Nanobody design against an ArsC family transcriptional regulator

Target, an ArsC family transcriptional regulator: MLTIYVIHNCDTCRKAIKALDASGHPYQVHDLRKDGVSAALLEHILERVPVMTLLNKRSTTWRNLSDADKSGVDTDDLDSNKVRSLLMANPTLIKRPLLDTGDEIRVGYRDGDYDNL

Starting nanobody, numbered sequentially along the chain: ELQLVESGGGLVQAGGSLTVSCAASGRSLSNYGMGWSRQAPGKERELVAGIEIFGDTEYADTVKGRFTISRDNAKNTLYLQMNSLKPEDTAMYYCAAFYGSFRKMGPMYWGQGTQVTVSG

Modelled complex:
């Protein structure tokens, strides 16, 4: 069973879901904002995806953070507790879509990325 | 677990209109492709209307132009508006949710159904 993590109203997520529909594989959707990001879910994701890969620095949420808020989050010297608190409170800081295949988590979507499912 | 409960069925005269509803609980409808299927006595269940996660719709030829599927994600409710009803539309109507496209997948969740009876 595939799980795709999205935020609704995300154009890239829409394209990814259309690609999953075309693939004929069954999948579940988890909306990171509406369904939330539990501590358990975030732990599952961070075990498989580095913070620096996961972090959406192109978001308005990221651009509006102060330098103090960003400290320990976007550097090599990570503050684990701060990272977790920030991402749980601000799901738009998480890159999407994320596709959990059971074996790996794929980050983002470009045309053709799901052809090898 | 997603649970689906239909309501709004009843008796209506041919040419009339009726709206059936499907209230969902446990999970958000916005995460699923959704559909309405119907089963008339002695017939197999058939999908009559579907709506994909991002809103694309499709209808069976027998209801196209007369039925409209919609959903209200804030109320977590799926609707089927049925106009210009015919006796052939008499059936038990079931709400369904899909793990994927309703065009390619069978439903994973069903409601209990609501009876629609169209009399001449």
């Amino acid at each position: 069973m595939l799980t795709i993590y999205v935020i609704h109203n995300c154009d890239t997520c829409r394209k990814a879901i259309k690609a999953l529909d075309a693939s004929g594989h069954p999948y579940q959707v988890h909306d990171l904002r509406k369904d939330g990001v539990s501590a358990a879910l975030l732990e599952h994701i961070l075990e498989r995806v580095p913070v620096m890969t996961l972090l959406n620095k192109r978001s308005t949420t990221w651009r509006n953070l102060s330098d103090a808020d960003k400290s320990g989050v976007d550097t090599d010297d990570l503050d684990s507790n701060k990272v977790r608190s920030l991402l749980m409170a601000n799901p738009t800081l998480i890159k999407r879509p994320l596709l959990d295949t059971g074996d790996e988590i794929r980050v983002g979507y470009r045309d053709g990325d799901y052809d090898n499912l | 677990e997603l649970q689906l409960v239909e309501s709004g069925g009843g008796l209506v005269q041919a040419g009339g209109s009726l709206t059936v509803s499907c209230a969902a609980s446990g999970r958000s409808l916005s995460n699923y492709g959704m559909g309405w299927s119907r089963q008339a006595p002695g017939k197999e269940r058939e999908l009559v209307a579907g709506i994909e996660i991002f809103g694309d719709t499709e209808y069976a030829d027998t209801v196209k132009g007369r039925f409209t599927i919609s959903r209200d994600n804030a109320k977590n409710t799926l609707y089927l508006q049925m106009n210009s009803l015919k006796p052939e539309d008499t059936a038990m109507y079931y709400c369904a949710a899909f793990y994927g496209s309703f065009r390619k997948m069978g439903p994973m969740y069903w409601g209990q159904g609501t009876q629609v009876t169209v009399s001449g």

All structures and binding effects described here were predicted by computation, not measured.

Trial 1 combined Ser101Tyr and Met105Trp in the nanobody's CDR3 and made it much less likely to bind, by the model. Ser101 had rested against target Asp21, with a backbone hydrogen bond to it, and Met105 had lain against target Pro26. The variant could not be placed reliably. The large rings may have crowded the interface, though neither could be blamed alone. The starting design remained the baseline.

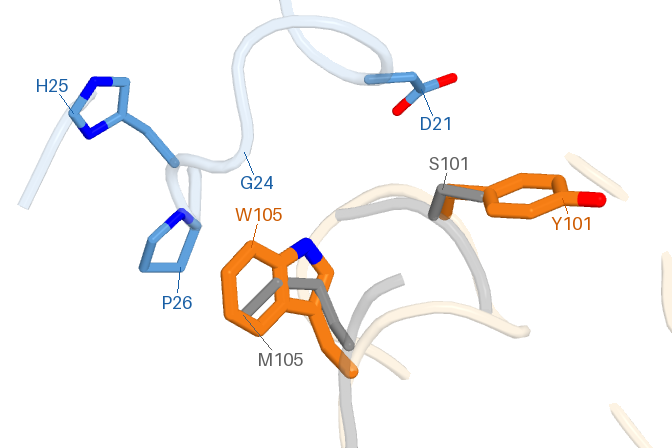
Ser101Tyr and Met105Trp, with old side chains in gray, new ones in orange, and target Asp21, Gly24, His25 and Pro26 in blue. In every panel, a dashed line is a polar contact in that particular model; the description keeps to bonds found in a majority of the models.

Trial 2, Phe54Thr in CDR2, sharply lowered the predicted likelihood of binding. Phe54 had contacted target Cys13 and the helix residues Arg14 and Ile17. With threonine, no dependable binding position emerged. A short, polar side chain probably could not cover this surface.

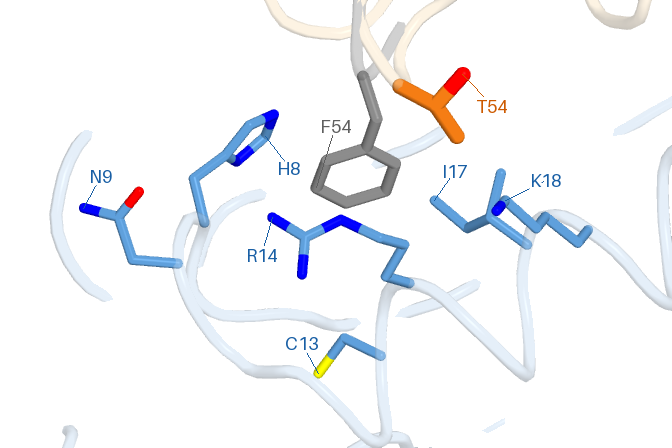
Phe54Thr overlaid on the earlier pose, near target Cys13, Arg14 and Ile17.

Trial 3, Lys104Arg in CDR3, left the design about as likely to bind, by the model. Arginine kept lysine's hydrogen bond to the backbone of target Ala22 and added packing against Ala22 and Gly24, while binder Ser101 lost its backbone hydrogen bond to target Asp21. The mutation was not kept.

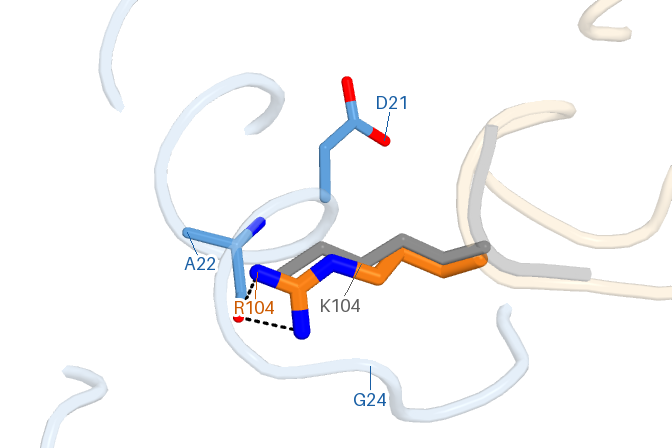
Lys104Arg beside target Asp21, Ala22 and Gly24.

Trial 4 paired Gly100Leu with Lys104Tyr in CDR3, and the model judged binding far less likely. Gly100 had only grazed target Asp21 and Tyr27, and the variant's placement was uncertain. Leucine may have lacked room or restricted a bend that glycine allowed, but the tyrosine could also have contributed.

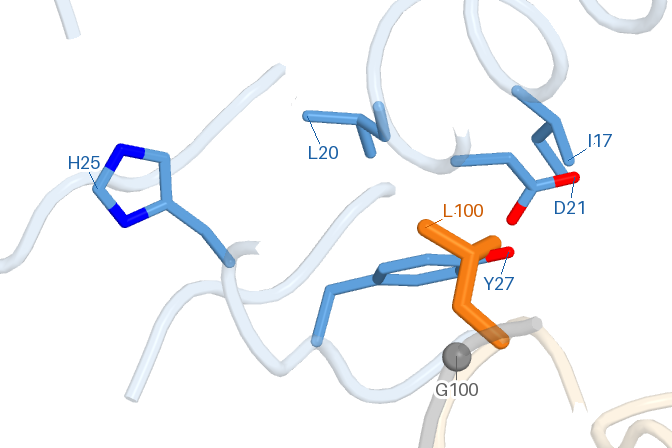
Gly100Leu overlaid on the earlier pose, near target Leu20, Asp21 and Tyr27.

In trial 5, Ser30Asn in CDR1 made predicted binding less likely. Ser30 had formed a backbone hydrogen bond to target His8. Asparagine could in principle have done the same, and without a trustworthy structure of the variant the cause remained unclear.

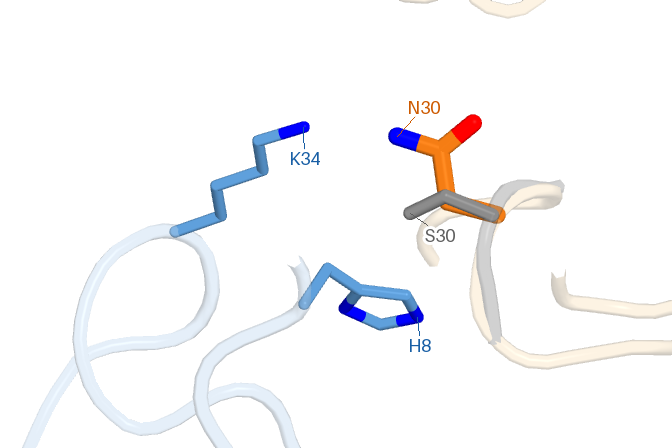
Ser30Asn with target His8 and Lys34.

Trial 6 introduced Gly106Arg in CDR3, and the design was more likely to bind, by the model. Neither residue touched the target consistently, so the contacts did not explain the gain. A stiffer loop or the added positive charge might have helped indirectly. This variant became the baseline.

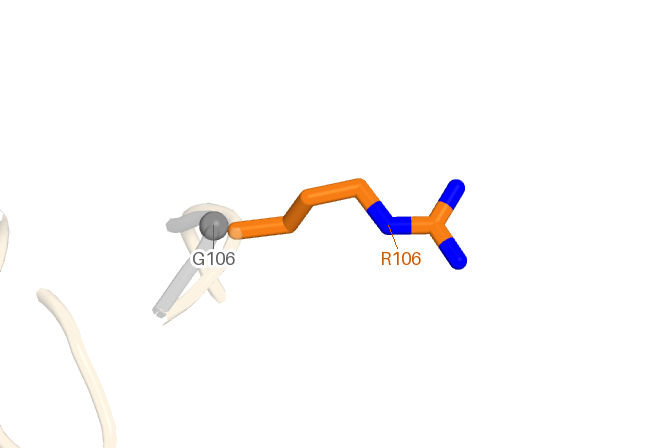
Gly106Arg, with no target residue near enough to be drawn.

Trial 7 combined Gly100Val and Met105Tyr, which made binding much less likely in the model. In the baseline, Gly100 brushed target Asp21 and Tyr27, and Met105 lay against the target loop at Gly24 and Pro26. The variant had no well-defined position on the target. Added bulk was a plausible cause at either site.

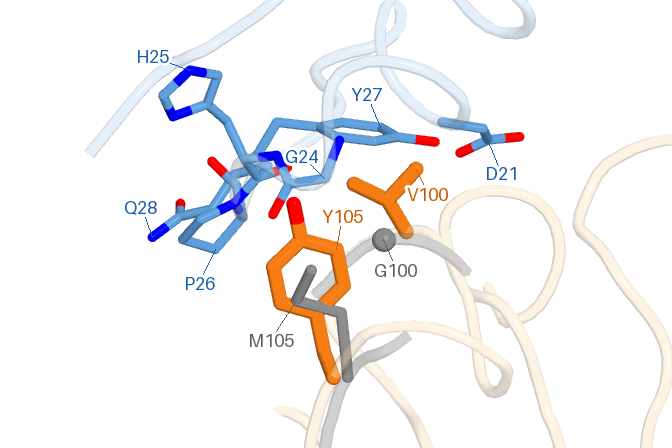
Gly100Val and Met105Tyr overlaid on the earlier pose, near target Asp21, Gly24, Pro26 and Tyr27.

With Lys104Phe, trial 8 left the modelled likelihood of binding essentially unchanged. The ring leaned on target Gly24, replacing lysine's hydrogen bond to the backbone of target Ala22. Elsewhere, binder Ile53 gained contact with target Ile17, and binder Gly100 formed a main-chain hydrogen bond with target Tyr27. The lysine's bond thus appeared dispensable, or at least replaceable. The baseline kept Lys104.

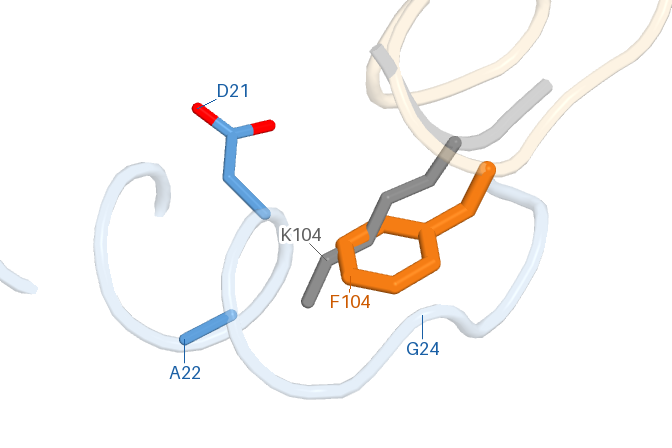
Lys104Phe beside target Asp21, Ala22 and Gly24.

Trial 9, Phe54Glu, produced a design far less likely to bind, by the model. The ring had rested on target Arg14 and Ile17, and the glutamate variant could not be positioned with confidence. Although glutamate can pair with arginine, this result and that of Phe54Thr suggested that the patch favored nonpolar contact with Ile17 and the hydrocarbon stem of Arg14.

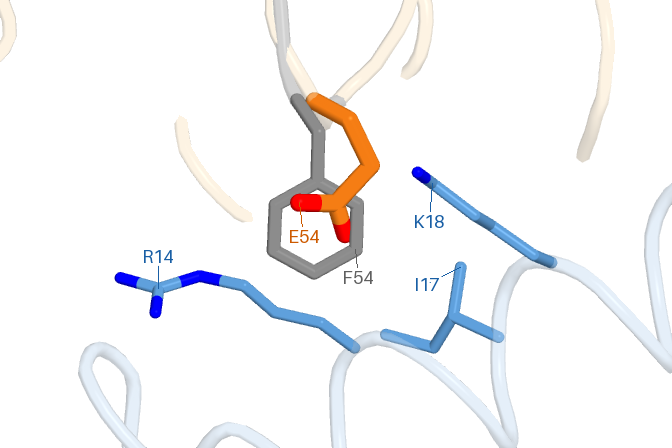
Phe54Glu overlaid on the earlier pose, near target Arg14, Ile17 and Lys18.

Trial 10 joined Tyr99Phe and Met105Pro in CDR3, and the predicted chance of binding fell steeply. Tyr99 had contacted target Met1 and Gln28, and Met105 had covered target Gly24 and Pro26. No reliable complex emerged. Losing the tyrosine hydroxyl could not be separated here from replacing a long, flexible side chain with proline.

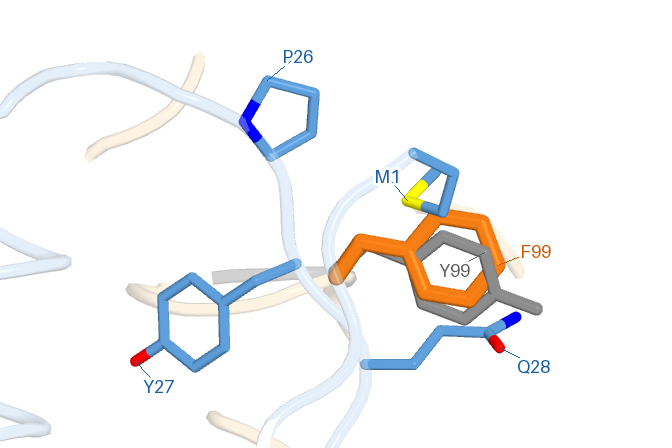
Tyr99Phe with target Met1, Pro26, Tyr27 and Gln28.

In trial 11, Ser101Gly made the nanobody much less likely to bind, according to the model. Serine had sat against target Asp21, and without it the binding position became uncertain. Glycine may have both removed that close fit and loosened the loop.

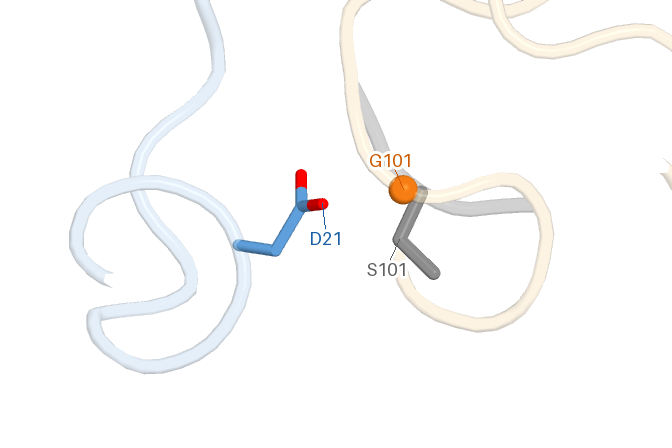
Ser101Gly next to target Asp21.

Trial 12 tested Met105His, and the model rated binding far less likely. Methionine had reached target Gly24 and Pro26, whereas histidine met only Gly24. Binder Tyr99 picked up contact with target Pro26, but binder Lys104 lost its hydrogen bond to the backbone of target Ala22. A rigid, polar ring probably suited the nonpolar face of proline less well than methionine did.

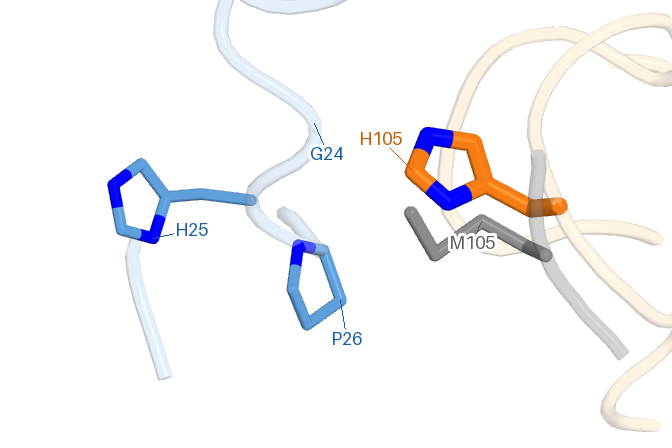
Met105His beside target Gly24, His25 and Pro26.

Trial 13 combined Ser30Tyr in CDR1 with Tyr99Leu in CDR3, making the design more likely to bind, by the model. In the baseline, Ser30 only skimmed target His8 and Lys34. Tyr30 lay against both and made a backbone hydrogen bond to His8. Leu99 kept the contact with target Met1, traded target Gln28 for Pro26, and formed a main-chain hydrogen bond with target Tyr27. The broader side chain at 30 and a closer backbone approach at 99 could each have helped, so neither earned sole credit. Both joined Gly106Arg in the baseline.

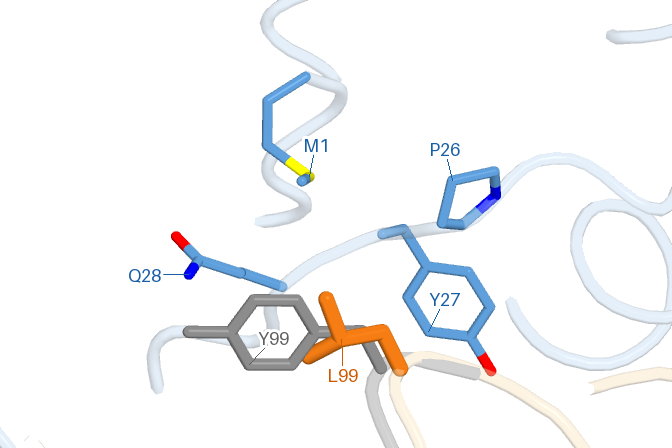
Tyr99Leu with target Met1, Pro26, Tyr27 and Gln28.

Trial 14 applied Met105Pro alone, which lowered the predicted likelihood of binding. Methionine's contact with target Pro26 disappeared, proline made no lasting contact in its place, and binder Leu99 lost touch with target Met1. Proline probably lacked the reach and may also have reshaped CDR3.

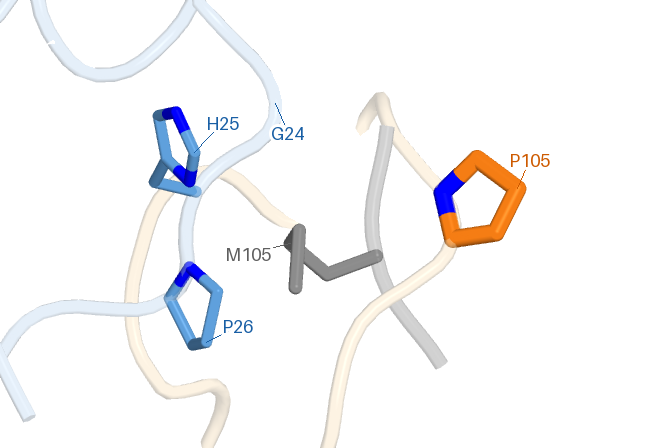
Met105Pro near target Gly24, His25 and Pro26.

After Leu99Ile in trial 15, the design was much less likely to bind, by the model. Isoleucine retained leucine's contacts with target Met1 and Pro26 and the main-chain bond with target Tyr27. Binder Lys104 gained packing against target Ala22, while binder Ser101 lost its backbone hydrogen bond to target Asp21. That bond had also gone in trial 3 with no net cost, so the contacts explained the large drop poorly. Isoleucine's branch next to the backbone may have strained the loop.

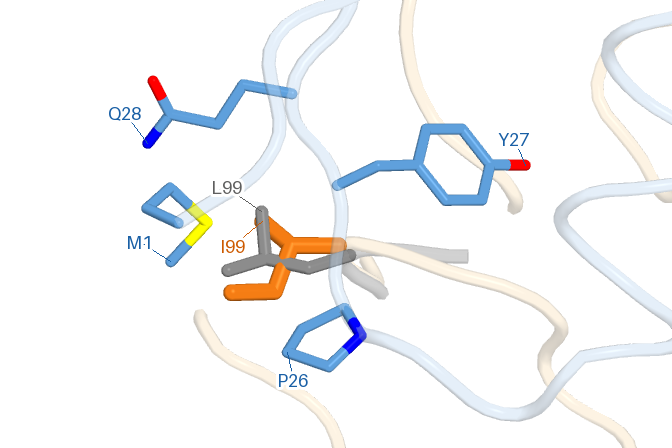
Leu99Ile with target Met1, Pro26, Tyr27 and Gln28.

Trial 16, Phe54Leu, made binding more likely in the model. Phenylalanine had touched target His8, Cys13, Arg14 and Ile17. Leucine settled along the target helix on Arg14, Ile17 and Lys18, adding a backbone hydrogen bond to Arg14. Binder Ile53 gained contact with target Ile17, although binder Asn31 lost a hydrogen bond to the backbone of target Val29. Unlike threonine and glutamate, leucine preserved a sizeable nonpolar surface, and it may have fitted the helix better than the flat ring. The mutation entered the baseline.

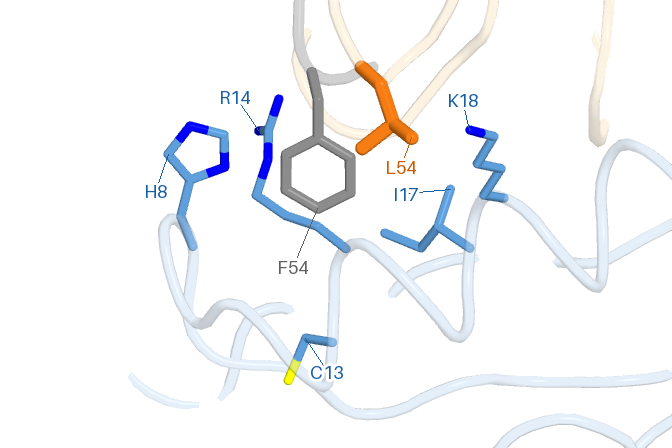
Phe54Leu with target His8, Cys13, Arg14, Ile17 and Lys18.

Trial 17 applied Met105Pro to this baseline, and the model again found binding less likely. As before, position 105 lost its contact with target Pro26, and binder Leu99 came away from target Met1. Binder Lys104 also lost its hydrogen bond to the backbone of target Ala22, supporting the inference that proline disturbed nearby parts of CDR3. Met105 was retained.

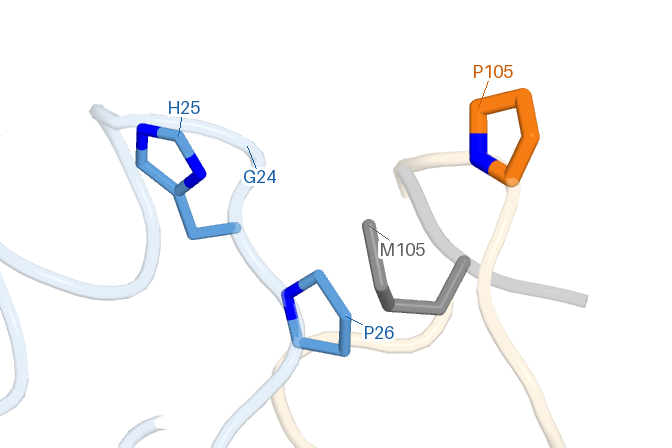
Met105Pro alongside target Gly24, His25 and Pro26.

The best design came from trial 16 and carried Ser30Tyr, Phe54Leu, Tyr99Leu and Gly106Arg. By the model, it was far more likely to bind than the starting nanobody, and its interface was predicted with confidence.

Final sequence: ELQLVESGGGLVQAGGSLTVSCAASGRSLYNYGMGWSRQAPGKERELVAGIEILGDTEYADTVKGRFTISRDNAKNTLYLQMNSLKPEDTAMYYCAAFLGSFRKMRPMYWGQGTQVTVSG

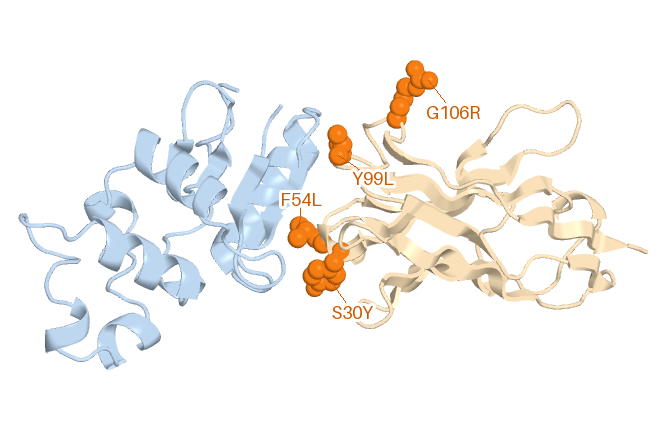
The whole final complex, with the target in pale blue, the binder in pale orange and the side chains that differ from the start as orange spheres.

Against the target helix at Arg14, Ile17 and Lys18, the predictions favored nonpolar side chains in CDR2: Ile53 stayed throughout, and at position 54 leucine did better than phenylalanine. In CDR1, the favored design set Tyr30 against target His8, while the unchanged Asn31 touched target Val29 and hydrogen-bonded to target Asp35. Binder Glu52 remained near the like-charged target Asp21, a possible repulsion that was never tested.

In CDR3, the predictions favored Ser101 against target Asp21, a flexible, nonpolar Met105 against target Pro26, and Leu99 against target Met1 with its backbone bonded to target Tyr27. The gain from Leu99 and Tyr30 was seen only as a pair. Arginine was preferred to glycine at binder position 106 despite making no steady contact, and position 104 accepted lysine, arginine or phenylalanine about equally. The binder substitutions to avoid, by the model, were asparagine at 30, threonine or glutamate at 54, isoleucine at 99, glycine at 101, and histidine or proline at 105. Larger side chains at 100, 101 and 105 also fared badly, although they were tried only in paired mutations.